Researcher: This site on L-rhamnose mutarotase from Cohnella mixes greasy helical side chains with lysines and glutamates, so a binder has to cover the hydrocarbon while leaving the charges a partner or access to water. The binder is a 75-residue helical miniprotein.

Target: MKRHAYRMSVKKGCEEIYIKHHEQVLPGLLQALKESGIRNYSIFMDGTDLFAYMECDDIDGAWAYVRSHPANEEWSILLTPIMALVDSKDVEPRMKPMKEVFRLDDE

Starting binder: NEEEERIRATASKIVDEIKEKILKKRRAGEEVDDVESFQELLDESRSVAEEKGLPFNELARIAVRELFDFLMELN

A model of the two together, with the target as the first chain:
Amino acid sequence: MKRHAYRMSVKKGCEEIYIKHHEQVLPGLLQALKESGIRNYSIFMDGTDLFAYMECDDIDGAWAYVRSHPANEEWSILLTPIMALVDSKDVEPRMKPMKEVFRLDDE
Amino acid sequence: NEEEERIRATASKIVDEIKEKILKKRRAGEEVDDVESFQELLDESRSVAEEKGLPFNELARIAVRELFDFLMELN
């Protein structure tokens, strides 16, 4: 299965509420993610920096499916106030793709 | 415009009700779960948007931002 990594950021002072939101993710969003073909989805946090990892063979199709689901719009409404720019050139917060530079072949 | 002002006024009323619940719990020494407050606000925004024929997404965005600002100042 193809691997994908992204970086994101939260605003200073919003680290705890970001964690708390992810303890109670909207059930409709959880279902949409499971149906999208995304697997092994984890988000890691260091201060305000976020790193997402997931596996999916058709990542563009999966995100299109998730973005079309009403629960994703509701989730975006909840999270938008706490998200920060990742790159100084960005005009809005976003998930920025990361390059895979190493994988241990253990399969 | 008139619709935008109506949406903002409606959002503020919804948020005021949630703020009162939060303040009441704090006066009683009870813990407040901020995420539950946001999810209740979202549910109330959906109900009110349907009742009044207002756009849910615009109403909810304003309401969530107002509650967020309140909680950041409070905490």
């Amino acid at each position: 299965m193809k691997r994908h990594a992204y970086r994101m950021s939260v605003k200073k002072g919003c680290e705890e509420i970001y964690i708390k939101h992810h303890e109670q993710v909207l059930p409709g969003l959880l279902q949409a993610l499971k149906e999208s073909g995304i697997r092994n989805y984890s988000i890691f946090m260091d201060g305000t920096d976020l790193f997402a990892y997931m596996e999916c063979d058709d990542i563009d199709g999966a995100w299109a499916y998730v973005r079309s689901h009403p629960a994703n719009e509701e989730w975006s409404i909840l999270l938008t106030p706490i998200m920060a720019l990742v790159d100084s050139k960005d005009v809005e917060p976003r998930m920025k793709p990361m390059k895979e530079v190493f994988r241990l072949d253990d399969e | 415009n008139e619709e935008e002002e109506r949406i903002r006024a409606t959002a503020s009323k919804i948020v005021d009700e949630i703020k009162e619940k939060i303040l009441k719990k704090r006066r009683a020494g009870e813990e407040v779960d901020d995420v539950e407050s946001f999810q209740e606000l979202l549910d109330e925004s959906r109900s009110v948007a349907e009742e009044k024929g207002l756009p849910f997404n615009e109403l909810a965005r304003i309401a969530v931002r107002e509650l967020f600002d309140f909680l950041m100042e409070l905490n």

How do they meet?

Modeller: Every structure and every change in binding here is computed, not measured. On the binder's second helix, Val35 rests against target Lys20, His21 and Gln24, while Phe38 and Leu42 reach target Leu78. On its third helix, Ala60 and Val64 cover target Ile77, and Phe68 meets target Pro81 and Ile82. Binder Arg46 and Arg61 form salt bridges with target Glu74 and Glu73, respectively. Each round makes substitutions in the parent, the best binder so far, and is judged against it.

Researcher: What's Val35→Ala + Phe38→Gln + Val64→Phe likely to do to binding?

Modeller: Likely diminish it greatly, so the parent stays. No reliable pose emerges. Alanine offers less surface to target His21, glutamine puts a polar group by target Leu78, and phenylalanine may crowd target Ile77. Any of these could be responsible.

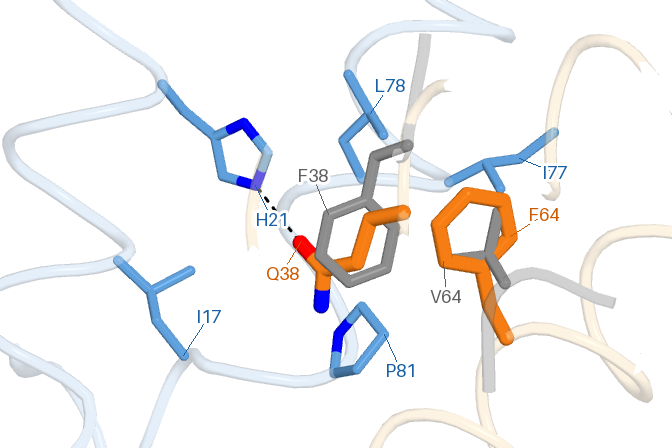
Val64→Phe and Phe38→Gln near target His21, Ile77 and Leu78, with old side chains gray, new ones orange and target residues blue. Only one of the repeated predictions is pictured each time, with dashes for its possible hydrogen bonds; the text goes by what most predictions agree on, which may be fewer bonds.

Researcher: Describe the change in predicted affinity resulting from Phe38→Gln + Leu42→Asp + Val64→Leu.

Modeller: Predicted affinity falls steeply, and the parent is kept. The binder's placement is uncertain. All three original side chains touch target Leu78, and trading two for an amide and a carboxylate plausibly spoils that greasy contact.

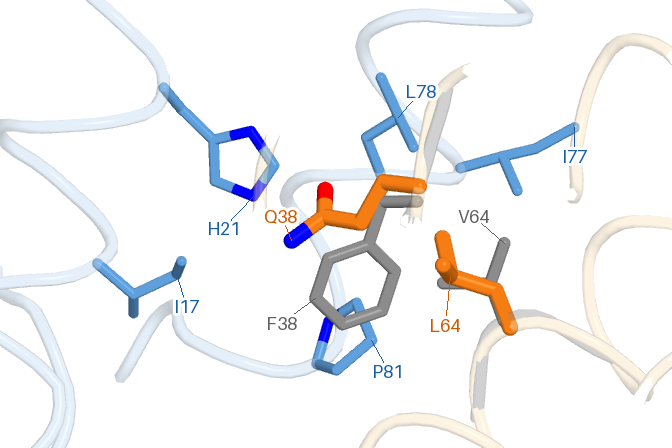
Phe38→Gln and Val64→Leu, overlaid on the parent's pose, near target His21, Ile77 and Leu78.

Researcher: Which direction does binding move with Leu42→Ala + Asn57→Ser + Arg65→Gln?

Modeller: Nowhere; the prediction stays about flat, and the parent remains. Ala42 touches target Glu74 in place of Leu78, Ser57 only grazes target Glu73 and Ile77, and binder Arg61 loses its salt bridge. Gln65 mostly lets go of target Pro81 but removes a positive charge near target Lys11, which may offset the losses.

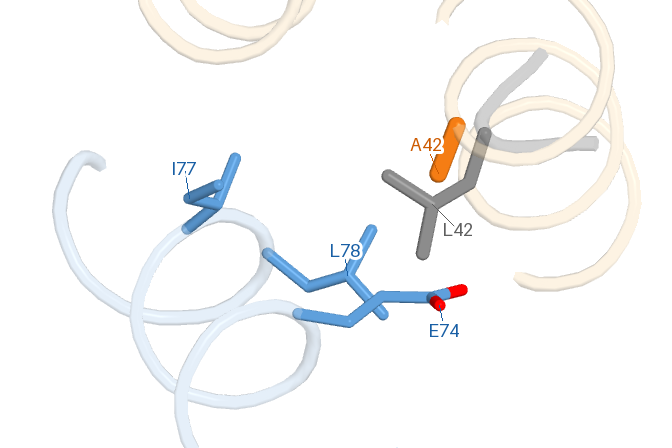
Leu42→Ala beside target Glu74, Ile77 and Leu78.

Researcher: What's Asp33→Leu + Leu42→Phe + Met72→Gln likely to do?

Modeller: Likely weaken binding severely, so none is kept. Leu33, in a binder loop, gains contact with target Glu16, Ile17 and Lys20, and Phe42 spreads across target Glu74, Ile77 and Leu78. But Gln72 only brushes target Cys14, binder Gln39 loses its hydrogen bond to the backbone of target Gln24, and binder Ala60 leaves target Ile77. The added bulk may disturb how the helices sit.

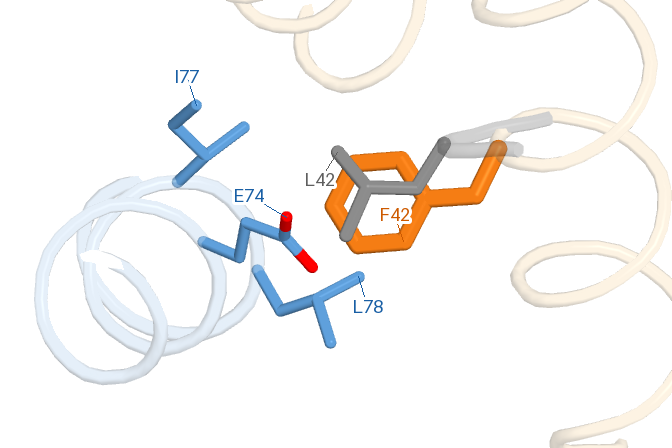
Leu42→Phe beside target Glu74, Ile77 and Leu78.

Researcher: Describe the change in predicted affinity from Glu36→Arg + Arg46→Met + Phe56→Asn.

Modeller: Predicted affinity rises, and this becomes the parent. Position 36 skims target Gln24 before and after. Met46 gives up the salt bridge to target Glu74, and Asn56 drops the ring's contact with that residue. Binder Leu42 gains target Ile77, while binder Phe38 loses target Leu78. These contacts don't readily explain the gain, though the salt bridge appears dispensable.

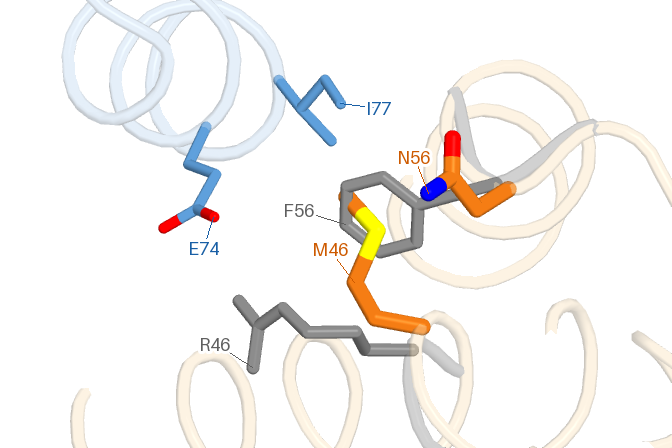
Arg46→Met and Phe56→Asn near target Glu74 and Ile77.

Researcher: Which way does binding move with Gln39→Met + Val64→Ile + Met72→Ile?

Modeller: Sharply downward in the prediction, leaving the parent in place. There is no dependable pose. Methionine cannot make Gln39's hydrogen bond to the backbone of target Gln24, and the isoleucines reshape the surfaces facing target Ile77 and Cys14. Their effects can't be separated.

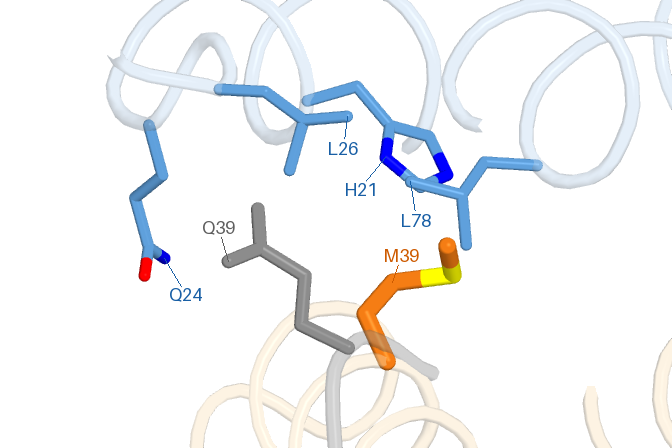
Gln39→Met, overlaid on the parent's pose, near target Gln24, Leu26 and Leu78.

Researcher: What's Asp33→Glu + Met46→Phe + Arg61→Lys likely to do to binding?

Modeller: Likely reduce it drastically, so the parent stands. The complex has no trustworthy arrangement. In the parent, Asp33 hydrogen-bonds to target Gln24, and Arg61 pairs with target Glu73 while lying against Ile77. The replacements keep the charges but alter reach and shape, which may matter, as may a ring at the lightly engaged position 46.

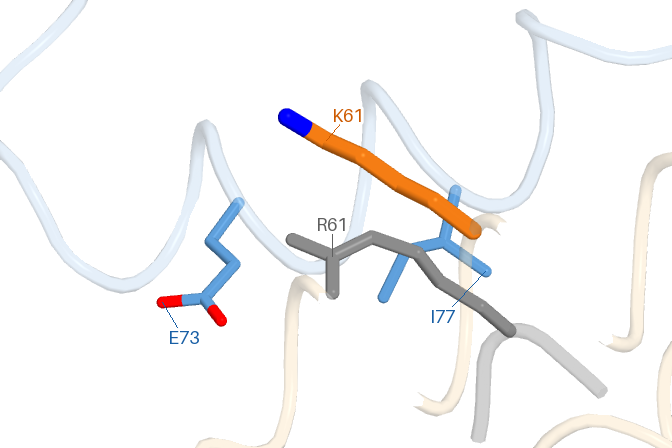
Arg61→Lys beside target Glu73 and Ile77.

Researcher: Describe the predicted effect of Asp33→Ser + Asp34→Trp + Val35→Thr.

Modeller: Predicted affinity plunges, and the parent is retained. The pose is unresolved. Serine removes the carboxylate that bonds to target Gln24, tryptophan adds bulk where Asp34 just brushes target Ile17, and threonine swaps a methyl for a hydroxyl against target Lys20, His21 and Gln24. This corner may need a close fit.

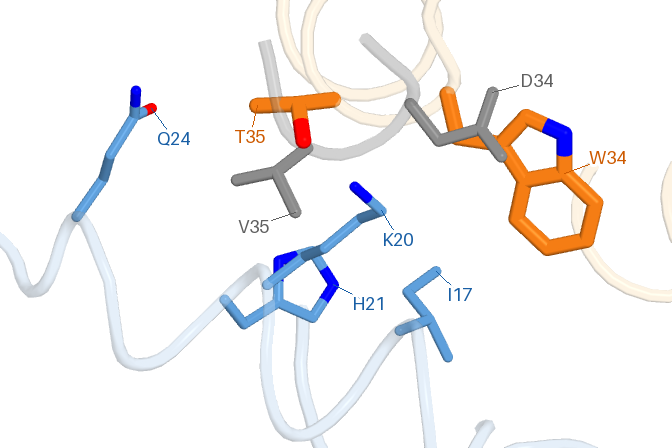
Val35→Thr and Asp34→Trp near target Ile17, Lys20, His21 and Gln24.

Researcher: Which direction does binding move with Arg36→Lys + Phe38→Leu + Asn57→Ser?

Modeller: Upward, by prediction, and all three pass into the new parent. Ser57 trades asparagine's contact with target Ile77 for a hydrogen bond to target Glu73, a natural partner for a hydroxyl. Leu38 touches target His21 more lightly than the ring does, and Lys36 stays peripheral. Binder Gln39 gains target Leu78, and binder Phe68 moves from target Cys14 to Ile17, although binder Asp43 nears the like-charged target Glu74. The serine may help, but it makes no such bond in the third round, so context seems important.

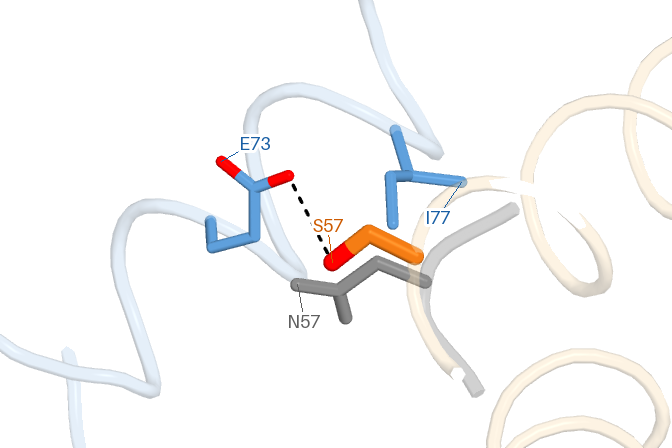
Asn57→Ser beside target Glu73 and Ile77.

Researcher: What's Leu42→Val + Ala60→Ile + Arg65→His likely to do?

Modeller: Likely diminish binding greatly, so the parent holds. Val42 keeps target Glu74 and Leu78 but loses Ile77. Ile60 meets target Ile77 as alanine does, and His65 largely withdraws from target Pro81. Binder Gln39 and Ser57 also lose contact surface, perhaps because the bulkier residue at 60 props the proteins apart.

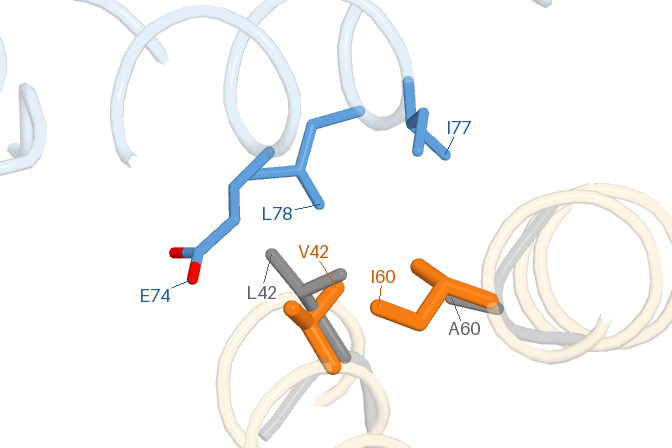
Leu42→Val and Ala60→Ile near target Glu74, Ile77 and Leu78.

Researcher: Describe the change in predicted affinity from Glu40→Arg + Leu42→Val + Ile62→Val.

Modeller: Predicted affinity holds roughly steady, and the parent is unchanged. Positions 40 and 62 make no lasting target contact before or after. Val42 again loses target Ile77, at little apparent cost, which points toward Ile60, His65 or their combination in the previous round.

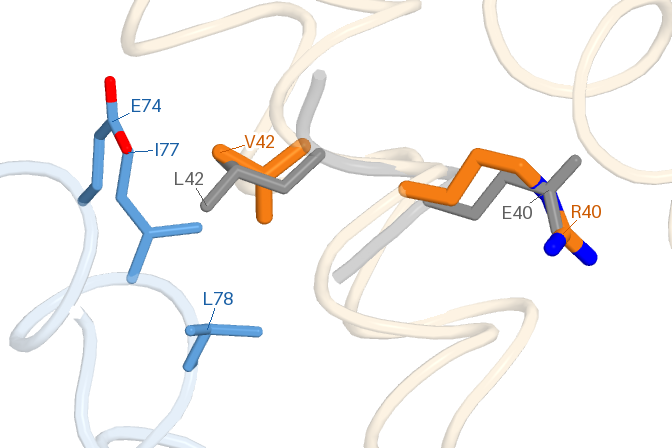
Leu42→Val and Glu40→Arg, shown with target Glu74, Ile77 and Leu78.

Researcher: Which way does binding move with Met46→Ser + Arg61→Ile + Arg65→Lys?

Modeller: Far downward in the prediction, so the parent stays. The binder shifts position. Ile61 cannot pair with target Glu73 and lands on Leu78, Lys65 leaves target Pro81 to graze Ile77, and Ser46 ends up near target Lys20. The arginines may help set the alignment, though the third round suggests that losing the salt bridge alone needn't be costly.

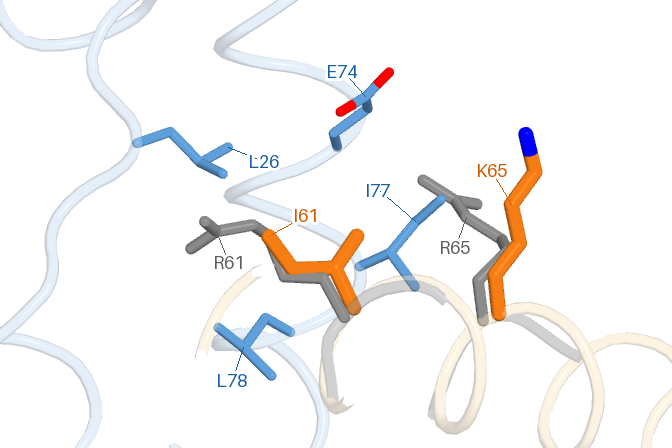
Arg61→Ile and Arg65→Lys near target Glu74, Ile77 and Leu78, with the parent overlaid on the new pose.

Researcher: What's Lys36→Arg + Met46→Gln + Phe68→Tyr likely to do to binding?

Modeller: Likely very little, and the parent is kept. Arg36 remains marginal, while Gln46 gains a hydrogen bond to target Glu74. Tyr68 keeps target Pro81 and Ile82, leaves Ile17, and hydrogen-bonds to His21 and the backbone of Leu78. Binder Gln39 and Ser57 lose some contact. The new bonds may only repay those losses and the cost of shedding water.

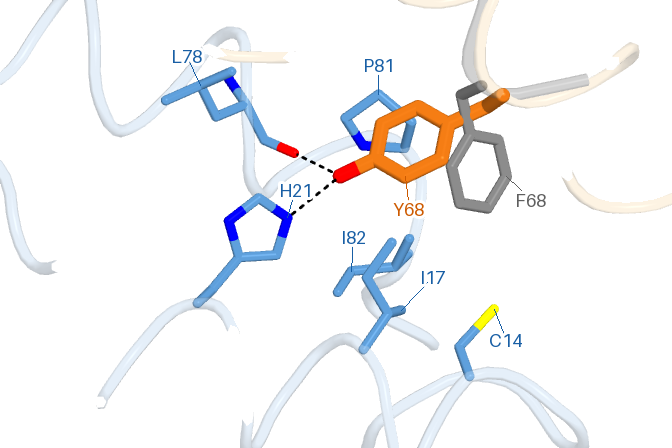
Phe68→Tyr among target Ile17, His21, Leu78, Pro81 and Ile82.

Researcher: Describe the predicted effect of Ser57→Val + Ala60→Val + Arg65→Trp.

Modeller: Predicted affinity falls, so these are dropped. Val57 touches target Glu73 but cannot hydrogen-bond to it. Val60 still meets target Ile77, and Trp65 covers target Thr80 and Pro81 without repelling Lys11. Yet binder Leu42 loses target Ile77, and binder Gln39 loses target Leu78. Crowding at 60 or the missing hydroxyl could explain it.

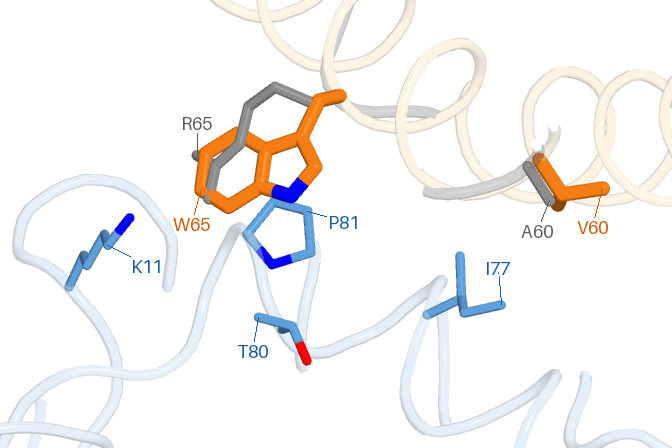
Arg65→Trp and Ala60→Val near target Lys11, Ile77, Thr80 and Pro81.

Researcher: Which direction does binding move with Val35→His + Ser57→Trp + Val64→Lys?

Modeller: Steeply downward, as predicted, and the parent remains. No credible pose appears. Histidine enlarges the side chain against target Lys20 and His21, tryptophan displaces the hydroxyl bonded to target Glu73, and lysine brings a charge to greasy target Ile77. Each is a plausible liability.

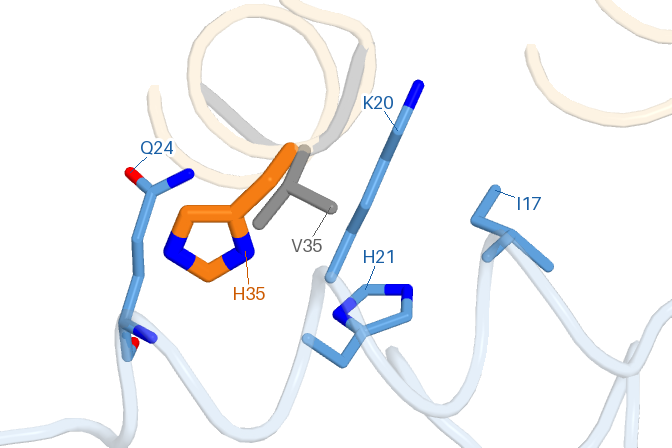
Val35→His, overlaid on the parent's pose, near target Lys20, His21 and Gln24.

Researcher: What's Asp33→Gly + Arg65→Lys + Phe68→Gln likely to do?

Modeller: Likely weaken binding a great deal, so the parent stands. Its replacement can't be placed with confidence. Glycine forfeits the side-chain bond to target Gln24, lysine keeps a positive charge where Arg65 approaches target Lys11, and glutamine removes the ring covering target Ile17, Pro81 and Ile82. Losing contacts at both ends of that stretch of interface may unseat the binder.

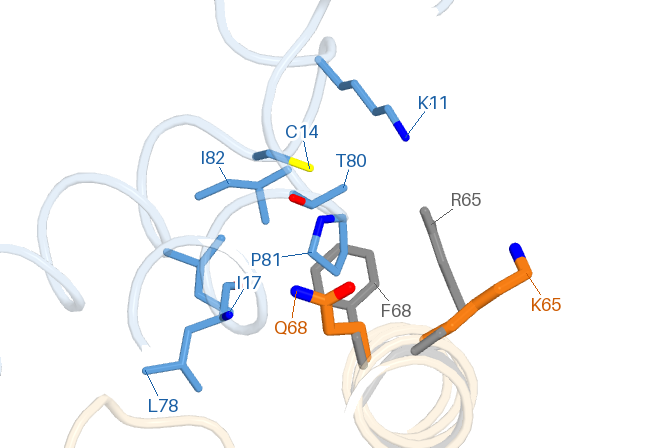
Phe68→Gln and Arg65→Lys, overlaid on the parent's pose, near target Lys11, Ile17, Pro81 and Ile82.

Researcher: Which design comes out best overall?

Modeller: The ninth round's, carrying Glu36→Lys + Phe38→Leu + Arg46→Met + Phe56→Asn + Asn57→Ser relative to the start. It is predicted to bind far better than the starting design, and its interface is confidently modelled.

Final binder: NEEEERIRATASKIVDEIKEKILKKRRAGEEVDDVKSLQELLDESMSVAEEKGLPNSELARIAVRELFDFLMELN

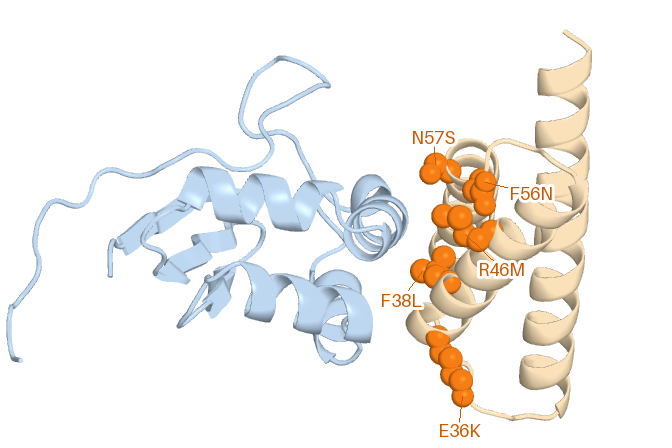
The final complex, with the target pale blue, the binder pale orange and side chains that differ from the start as orange spheres.

Researcher: So what does this target want from a binder?

Modeller: The predictions favor compact hydrophobic side chains at close range: binder Val35 against target Lys20, His21 and Gln24, and binder Ala60 and Val64 over target Ile77. An aromatic ring at binder 68 suits target Pro81 and Ile82. Leucine serves at binder 38 and 42, and 42 can accept smaller aliphatic residues.

Around that core, they favor polar partners: binder Asp33 and Gln39 for target Gln24, and binder Ser57 and Arg61 for target Glu73. A salt bridge to target Glu74 appears unnecessary.

They disfavor enlarging binder 60 or 64, replacing Asp33 or Val35, and putting polar groups in place of the greasy side chains at 38, 42 and 64 or the ring at 68. Because substitutions come in groups, these preferences are inferences, and extra contacts alone don't ensure better predicted binding.